Interviewer: The target is an SRPBCC family protein from Pseudonocardiaceae, with this sequence: MADGEPLVEVSAVVTTSPEAVWARVLQVLRGAGTGYVTLEVDEVRRAAAIQGGWWYRGEWRVDAVGDGARLTHRVRNVARRGRWAVPLANRLFIGYRQRVEREFAAFVADLPG

The starting minibinder is: NNNGRSDAAIYQLVQIKMDQLFDEAIDKLEAWKARNPGASPEEIIAFLLKELAKAAARLRAYEARLRQ

Designer: Every structure and binding effect here is computed rather than measured.

Interviewer: Does the binder mutation Q15L help, hurt, or make no difference?

Designer: It is predicted to be neutral. In helix 1, the glutamine lies against target Y56 and Y96 and hydrogen-bonds to Y96. Leucine keeps only the Y56 contact, so that bond appears dispensable. The starting design remains the current lead.

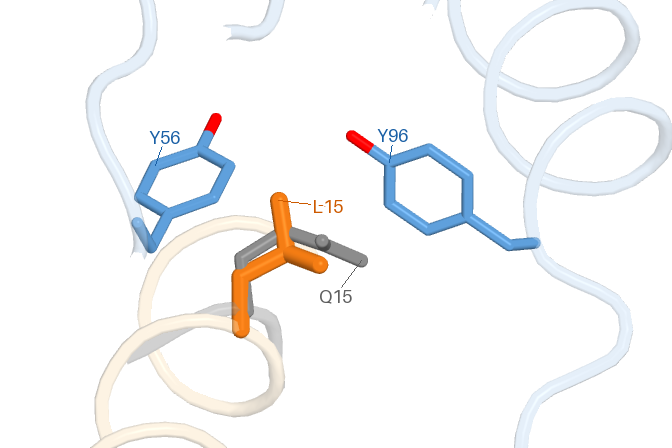
Q15L beside target Y56 and Y96, with the old side chain gray, the new one orange and target residues blue. The close-ups each come from a single predicted structure, whose polar contacts are dashed; a bond that most other predictions lack is treated as absent in the text.

Interviewer: For binding, is the L48N candidate an upgrade or a downgrade?

Designer: A predicted downgrade, so it is dropped. This helix 2 position meets target W84 either way, but a polar amide is probably a poorer partner than leucine for the indole ring. Binder I44 also loses touch with target W84, and binder A56 with target F93.

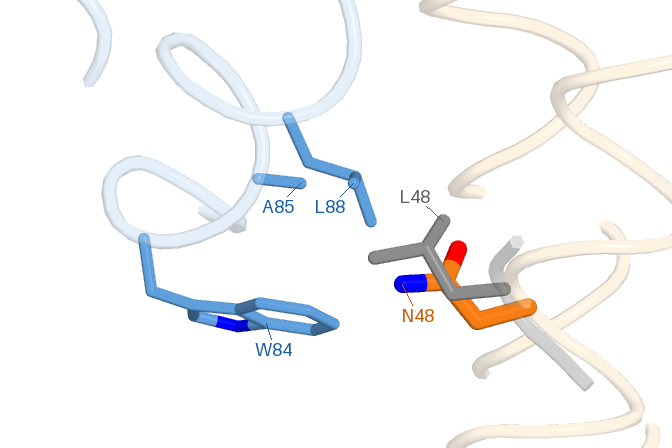
L48N with target W84, A85 and L88.

Interviewer: What does A9E do to the strength of the complex?

Designer: Nothing notable in the prediction, and the current lead stays. The helix 1 alanine only grazes target V28. Glutamate makes fuller contact there, but its charge finds no partner in this candidate.

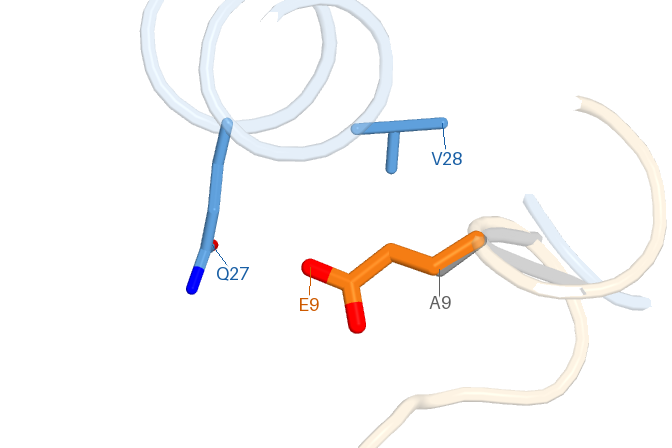
A9E near target Q27 and V28.

Interviewer: How do Q15L and D23G together change binding?

Designer: They boost predicted binding, and both enter the current lead. In helix 1, L15 keeps target Y56 and trades Y96 for F93. Glycine at 23 gives up aspartate's salt bridge to target R81 and most of its contact with W54. Since Q15L alone is neutral, the gain seems to need D23G, either by itself or through the pairing. The contacts don't explain why.

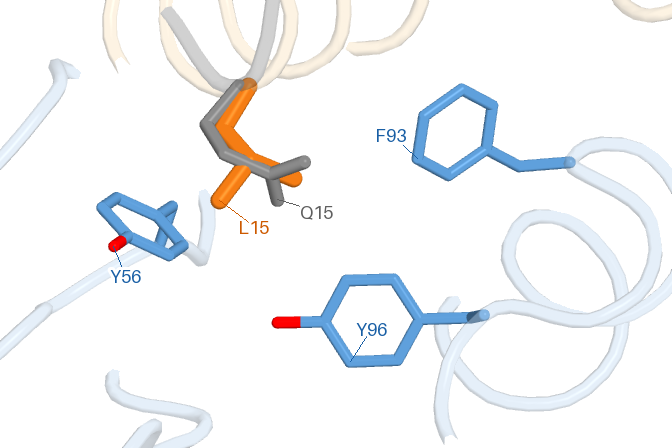
Q15L, from the pair with D23G, beside target Y56, F93 and Y96.

Interviewer: Would D19L be likely to compromise the binder's hold?

Designer: Yes, the predicted hold is far weaker, so D19 stays. This helix 1 aspartate hydrogen-bonds to target Y36 and to the backbone of G53, W54, W55 and Y56. A carboxylate suits such a run of backbone amides. Leucine touches target V37, G52 and Y56 but cannot supply those bonds, which probably explains both the loss and the accompanying shift in the binder's pose.

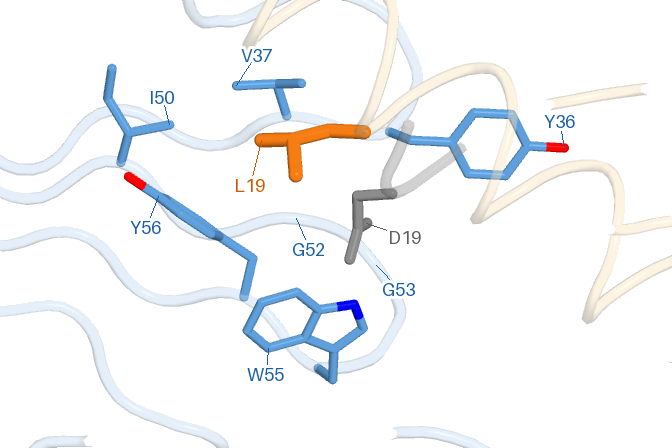
D19L among target Y36, V37, G52, G53, W55 and Y56.

Interviewer: What does M18I do to affinity?

Designer: It leaves computed affinity about the same and isn't kept. From helix 1, methionine reaches target W55, A89, N90 and F93, whereas isoleucine meets I94 and R99. One set of contacts seems to stand in for the other.

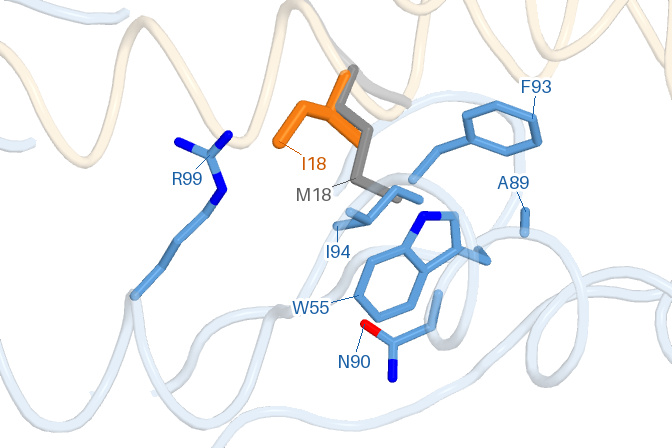
M18I with target W55, A89, N90, F93, I94 and R99.

Interviewer: How would you rate L13I: helpful, harmful or neutral?

Designer: Neutral, by prediction, so L13 remains. Both side chains rest against target A32 from helix 1, and this small hydrophobic contact apparently accepts either branching pattern.

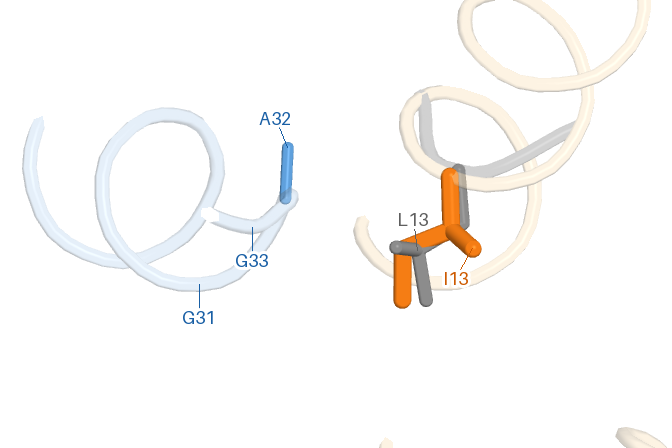
L13I beside target G31, A32 and G33.

Interviewer: Is the candidate with D19E and I26W a step up or down?

Designer: A large step down in predicted binding, and neither is kept. Glutamate retains most of aspartate's hydrogen bonds but misses the backbone of target Y56. Further along helix 1, tryptophan extends position 26's contact from target W54 to R81, G82, W84 and A85 as well. The longer acid or the bulky ring may strain the fit, but their effects can't be separated.

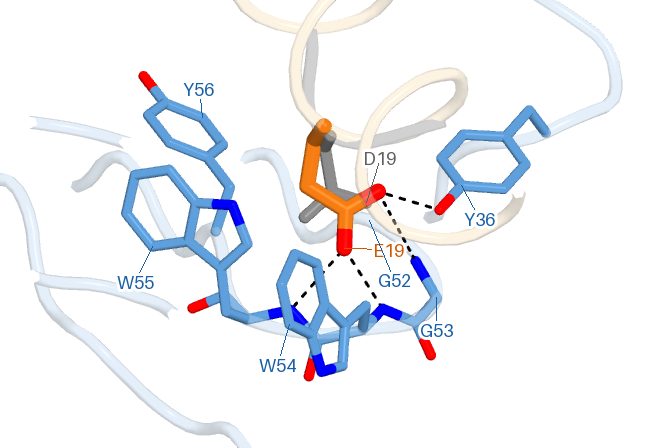
D19E, from the pair with I26W, beside target Y36 and G52 through Y56.

Interviewer: How does A9Y affect the strength of the complex?

Designer: Modelled strength hardly changes, so the current lead stands. Where alanine skims target V28, tyrosine reaches G31 and hydrogen-bonds to its backbone. Losses elsewhere, including binder A8's contact with target V28, may offset that.

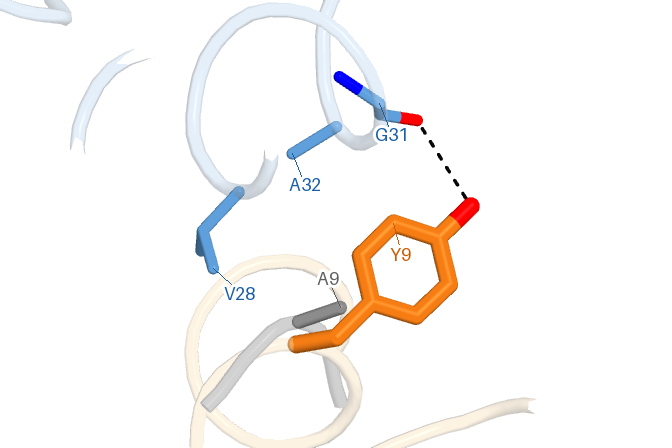
A9Y with target V28, G31 and A32.

Interviewer: Briefly, how does L29V change binding?

Designer: It leaves predicted binding as is, and isn't adopted. The helix 1 leucine touches target W84, while the shorter valine makes no lasting contact with the target. That particular contact seems to contribute little.

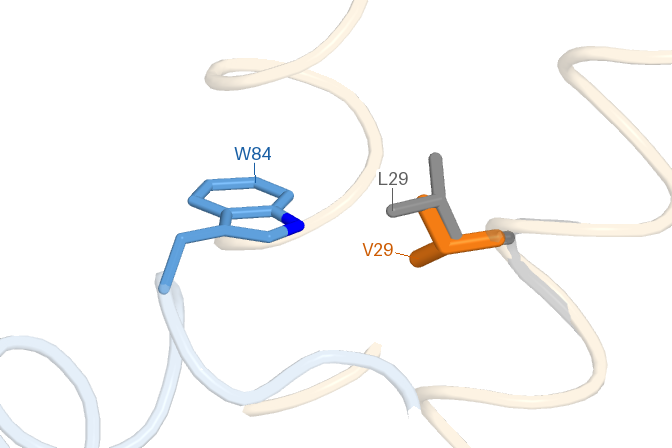
L29V near target W84.

Interviewer: Is L59F likely to loosen the binder's grip?

Designer: No, the expected grip is about the same, and L59 stays. Leucine in helix 2 meets target F93, whereas phenylalanine lies against R99. The larger side chain changes partners with no evident benefit.

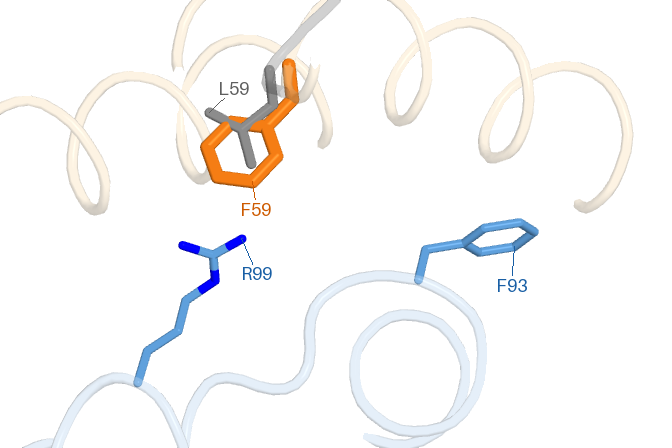
L59F with target F93 and R99.

Interviewer: What happens to affinity with D19I?

Designer: Predicted affinity falls, so the candidate is set aside. Isoleucine contacts target V37 and Y56, but the hydrogen bonds to Y36 and the G53 to Y56 backbone vanish. As with leucine, hydrophobic contact seems a poor substitute for satisfying those polar groups.

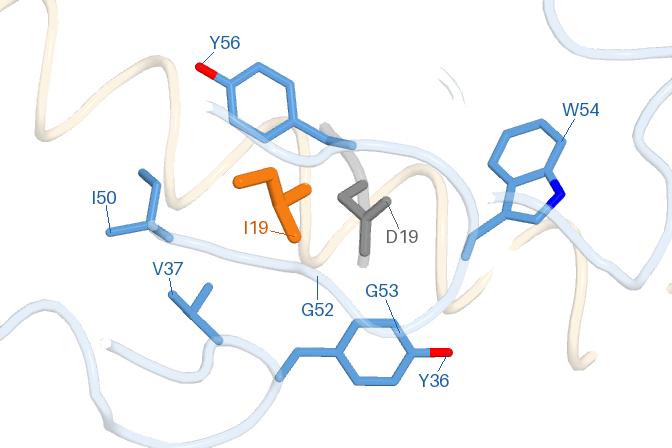
D19I among target Y36, V37, G52, G53, W54 and Y56.

Interviewer: Does N1A help, hurt, or do neither?

Designer: Neither, in the prediction, so the current lead is unchanged. The position sits in the loop at the binder's N-terminus, where neither residue engages the target consistently.

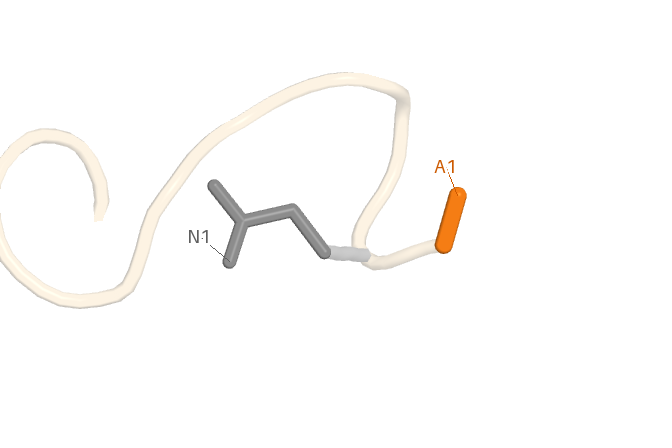
N1A, with the old binder laid onto the new pose and no target residue near enough to draw.

Interviewer: Is L52F an upgrade or a downgrade for binding?

Designer: A predicted upgrade, and it joins the current lead. Leucine in helix 2 sits against target L88, A89 and L92. Phenylalanine keeps those and adds A85, while binder I26 picks up target G82. The broad ring plausibly covers this hydrophobic helical surface better, with the target's small alanines leaving it room.

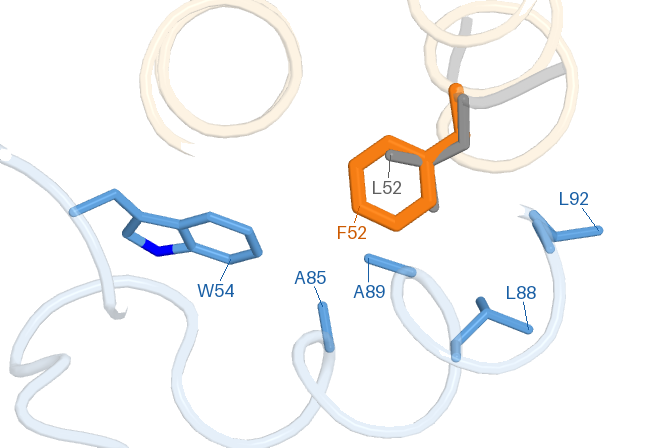
L52F with target W54, A85, L88, A89 and L92.

Interviewer: On this lead, what does A9E do to the complex?

Designer: It strengthens the modelled complex and is carried forward. Glutamate again turns a glancing contact with target V28 into a fuller one, and now also forms a salt bridge with R24. That bridge is absent from the earlier, neutral A9E candidate, so the charge pairing probably makes the difference.

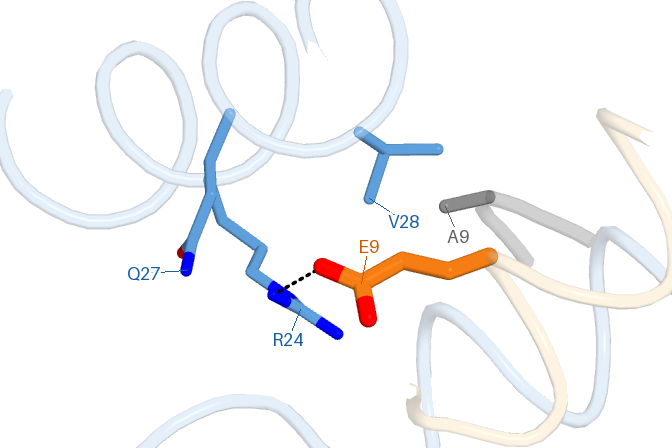
A9E beside target R24, Q27 and V28.

Interviewer: How do D19E and L59V together change binding?

Designer: They erode predicted binding, and both are dropped. Glutamate's side chain bonds to the same target partners as aspartate's, but the hydrogen bond from this residue's own backbone to target Y36 disappears. In helix 2, valine loses leucine's faint contact with target R99. The longer acid may displace its neighbours, since binder I16 and M18 lose target I50 and W55 respectively, but neither mutation is tested alone.

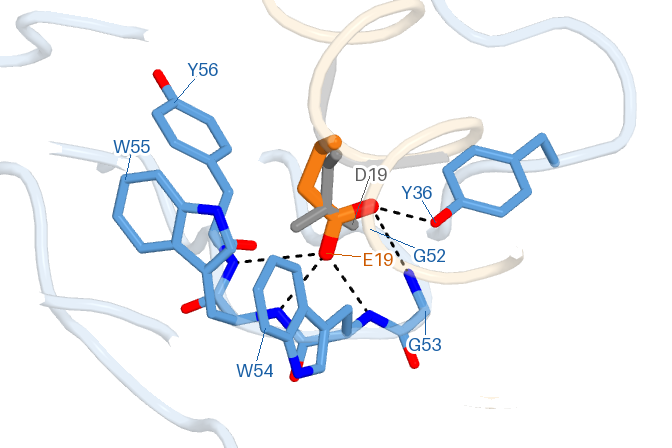
D19E, from the pair with L59V, beside target Y36 and G52 through Y56.

Interviewer: Would M18S with L49A compromise the hold?

Designer: Yes, the predicted hold weakens, so neither is kept. In the current lead, binder M18 touches target W55 and I94, and L49 in helix 2 touches target L88 and F93. Serine meets only F93, and alanine has no stable contact. Lost hydrophobic coverage is a likely cause, though each mutation's share is unknown.

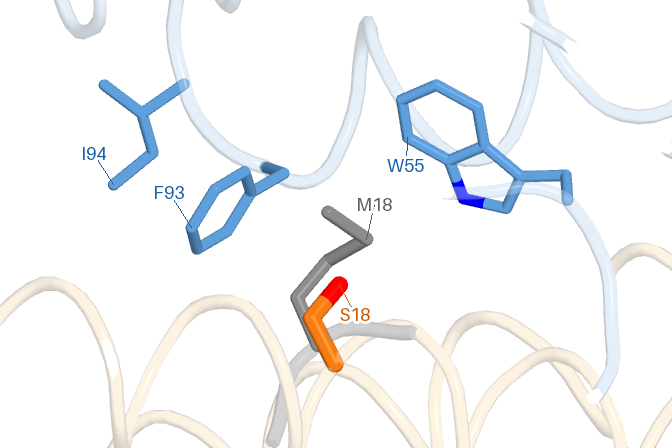
M18S, from the pair with L49A, near target W55, F93 and I94.

Interviewer: What do I16L and M18F together do to affinity?

Designer: They reduce computed affinity, and the current lead stands. In helix 1, leucine at 16 keeps target V37, I50 and Y56 but exchanges Y36 for A32. Phenylalanine at 18 adds target A89 and N90 to W55 and I94. Binder D19 also loses its backbone hydrogen bond to target Y36, so a disturbed fit there may outweigh the added contacts. Neither mutation can be singled out.

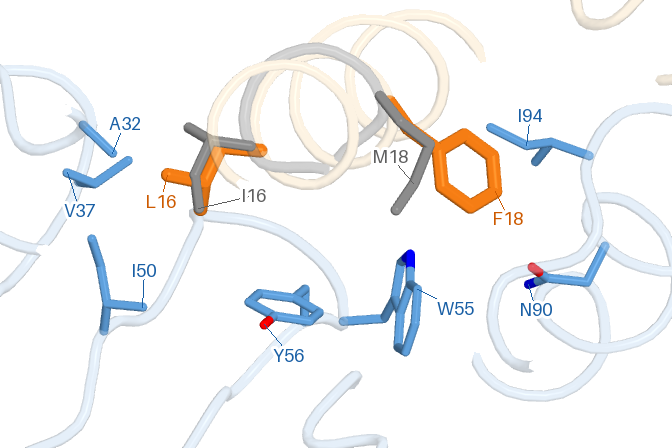
I16L and M18F with target A32, V37, I50, W55, Y56, N90 and I94.

Interviewer: Which candidate is best overall?

Designer: The one carrying A9E, Q15L, D23G and L52F. Its predicted binding is far better than the starting design's, and its interface is modelled with confidence. Its sequence is: NNNGRSDAEIYQLVLIKMDQLFGEAIDKLEAWKARNPGASPEEIIAFLLKEFAKAAARLRAYEARLRQ

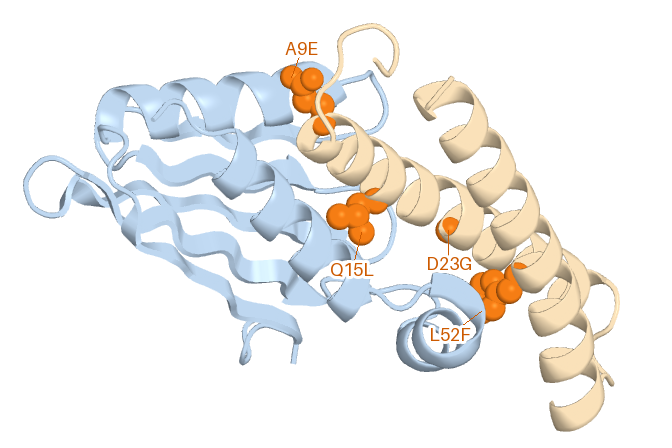
The whole final complex, with the target pale blue, the binder pale orange and side chains that differ from the start as orange spheres.

Interviewer: So what does this target want from a binder?

Designer: The predictions favor a polar anchor surrounded by well-fitted hydrophobic side chains. The anchor is binder D19, whose short carboxylate bonds to target Y36 and the backbone from G53 to Y56. Beside it, binder I16 covers target Y36, V37, I50 and Y56, while binder M18 and F22 span target W54, W55 and the surface around I94.

On helix 2, they favor leucine at 48 against target W84 and phenylalanine at 52 over target A85 and A89, with binder L49 probably helping against target L88 and F93. Glutamate at binder position 9 appears useful when it can reach target R24, and glycine at 23 is favored at least alongside L15.

They argue against hydrophobic replacements for D19, asparagine at 48, shrinking 18 and 49 together, and pairing I16L with M18F. Both candidates containing D19E also fare worse, so aspartate is the safer choice. Binder positions 1, 13, 29 and 59 tolerate the single mutations tried. Extra contacts alone are no guarantee of better predicted binding, especially when the bonds around D19 are disturbed.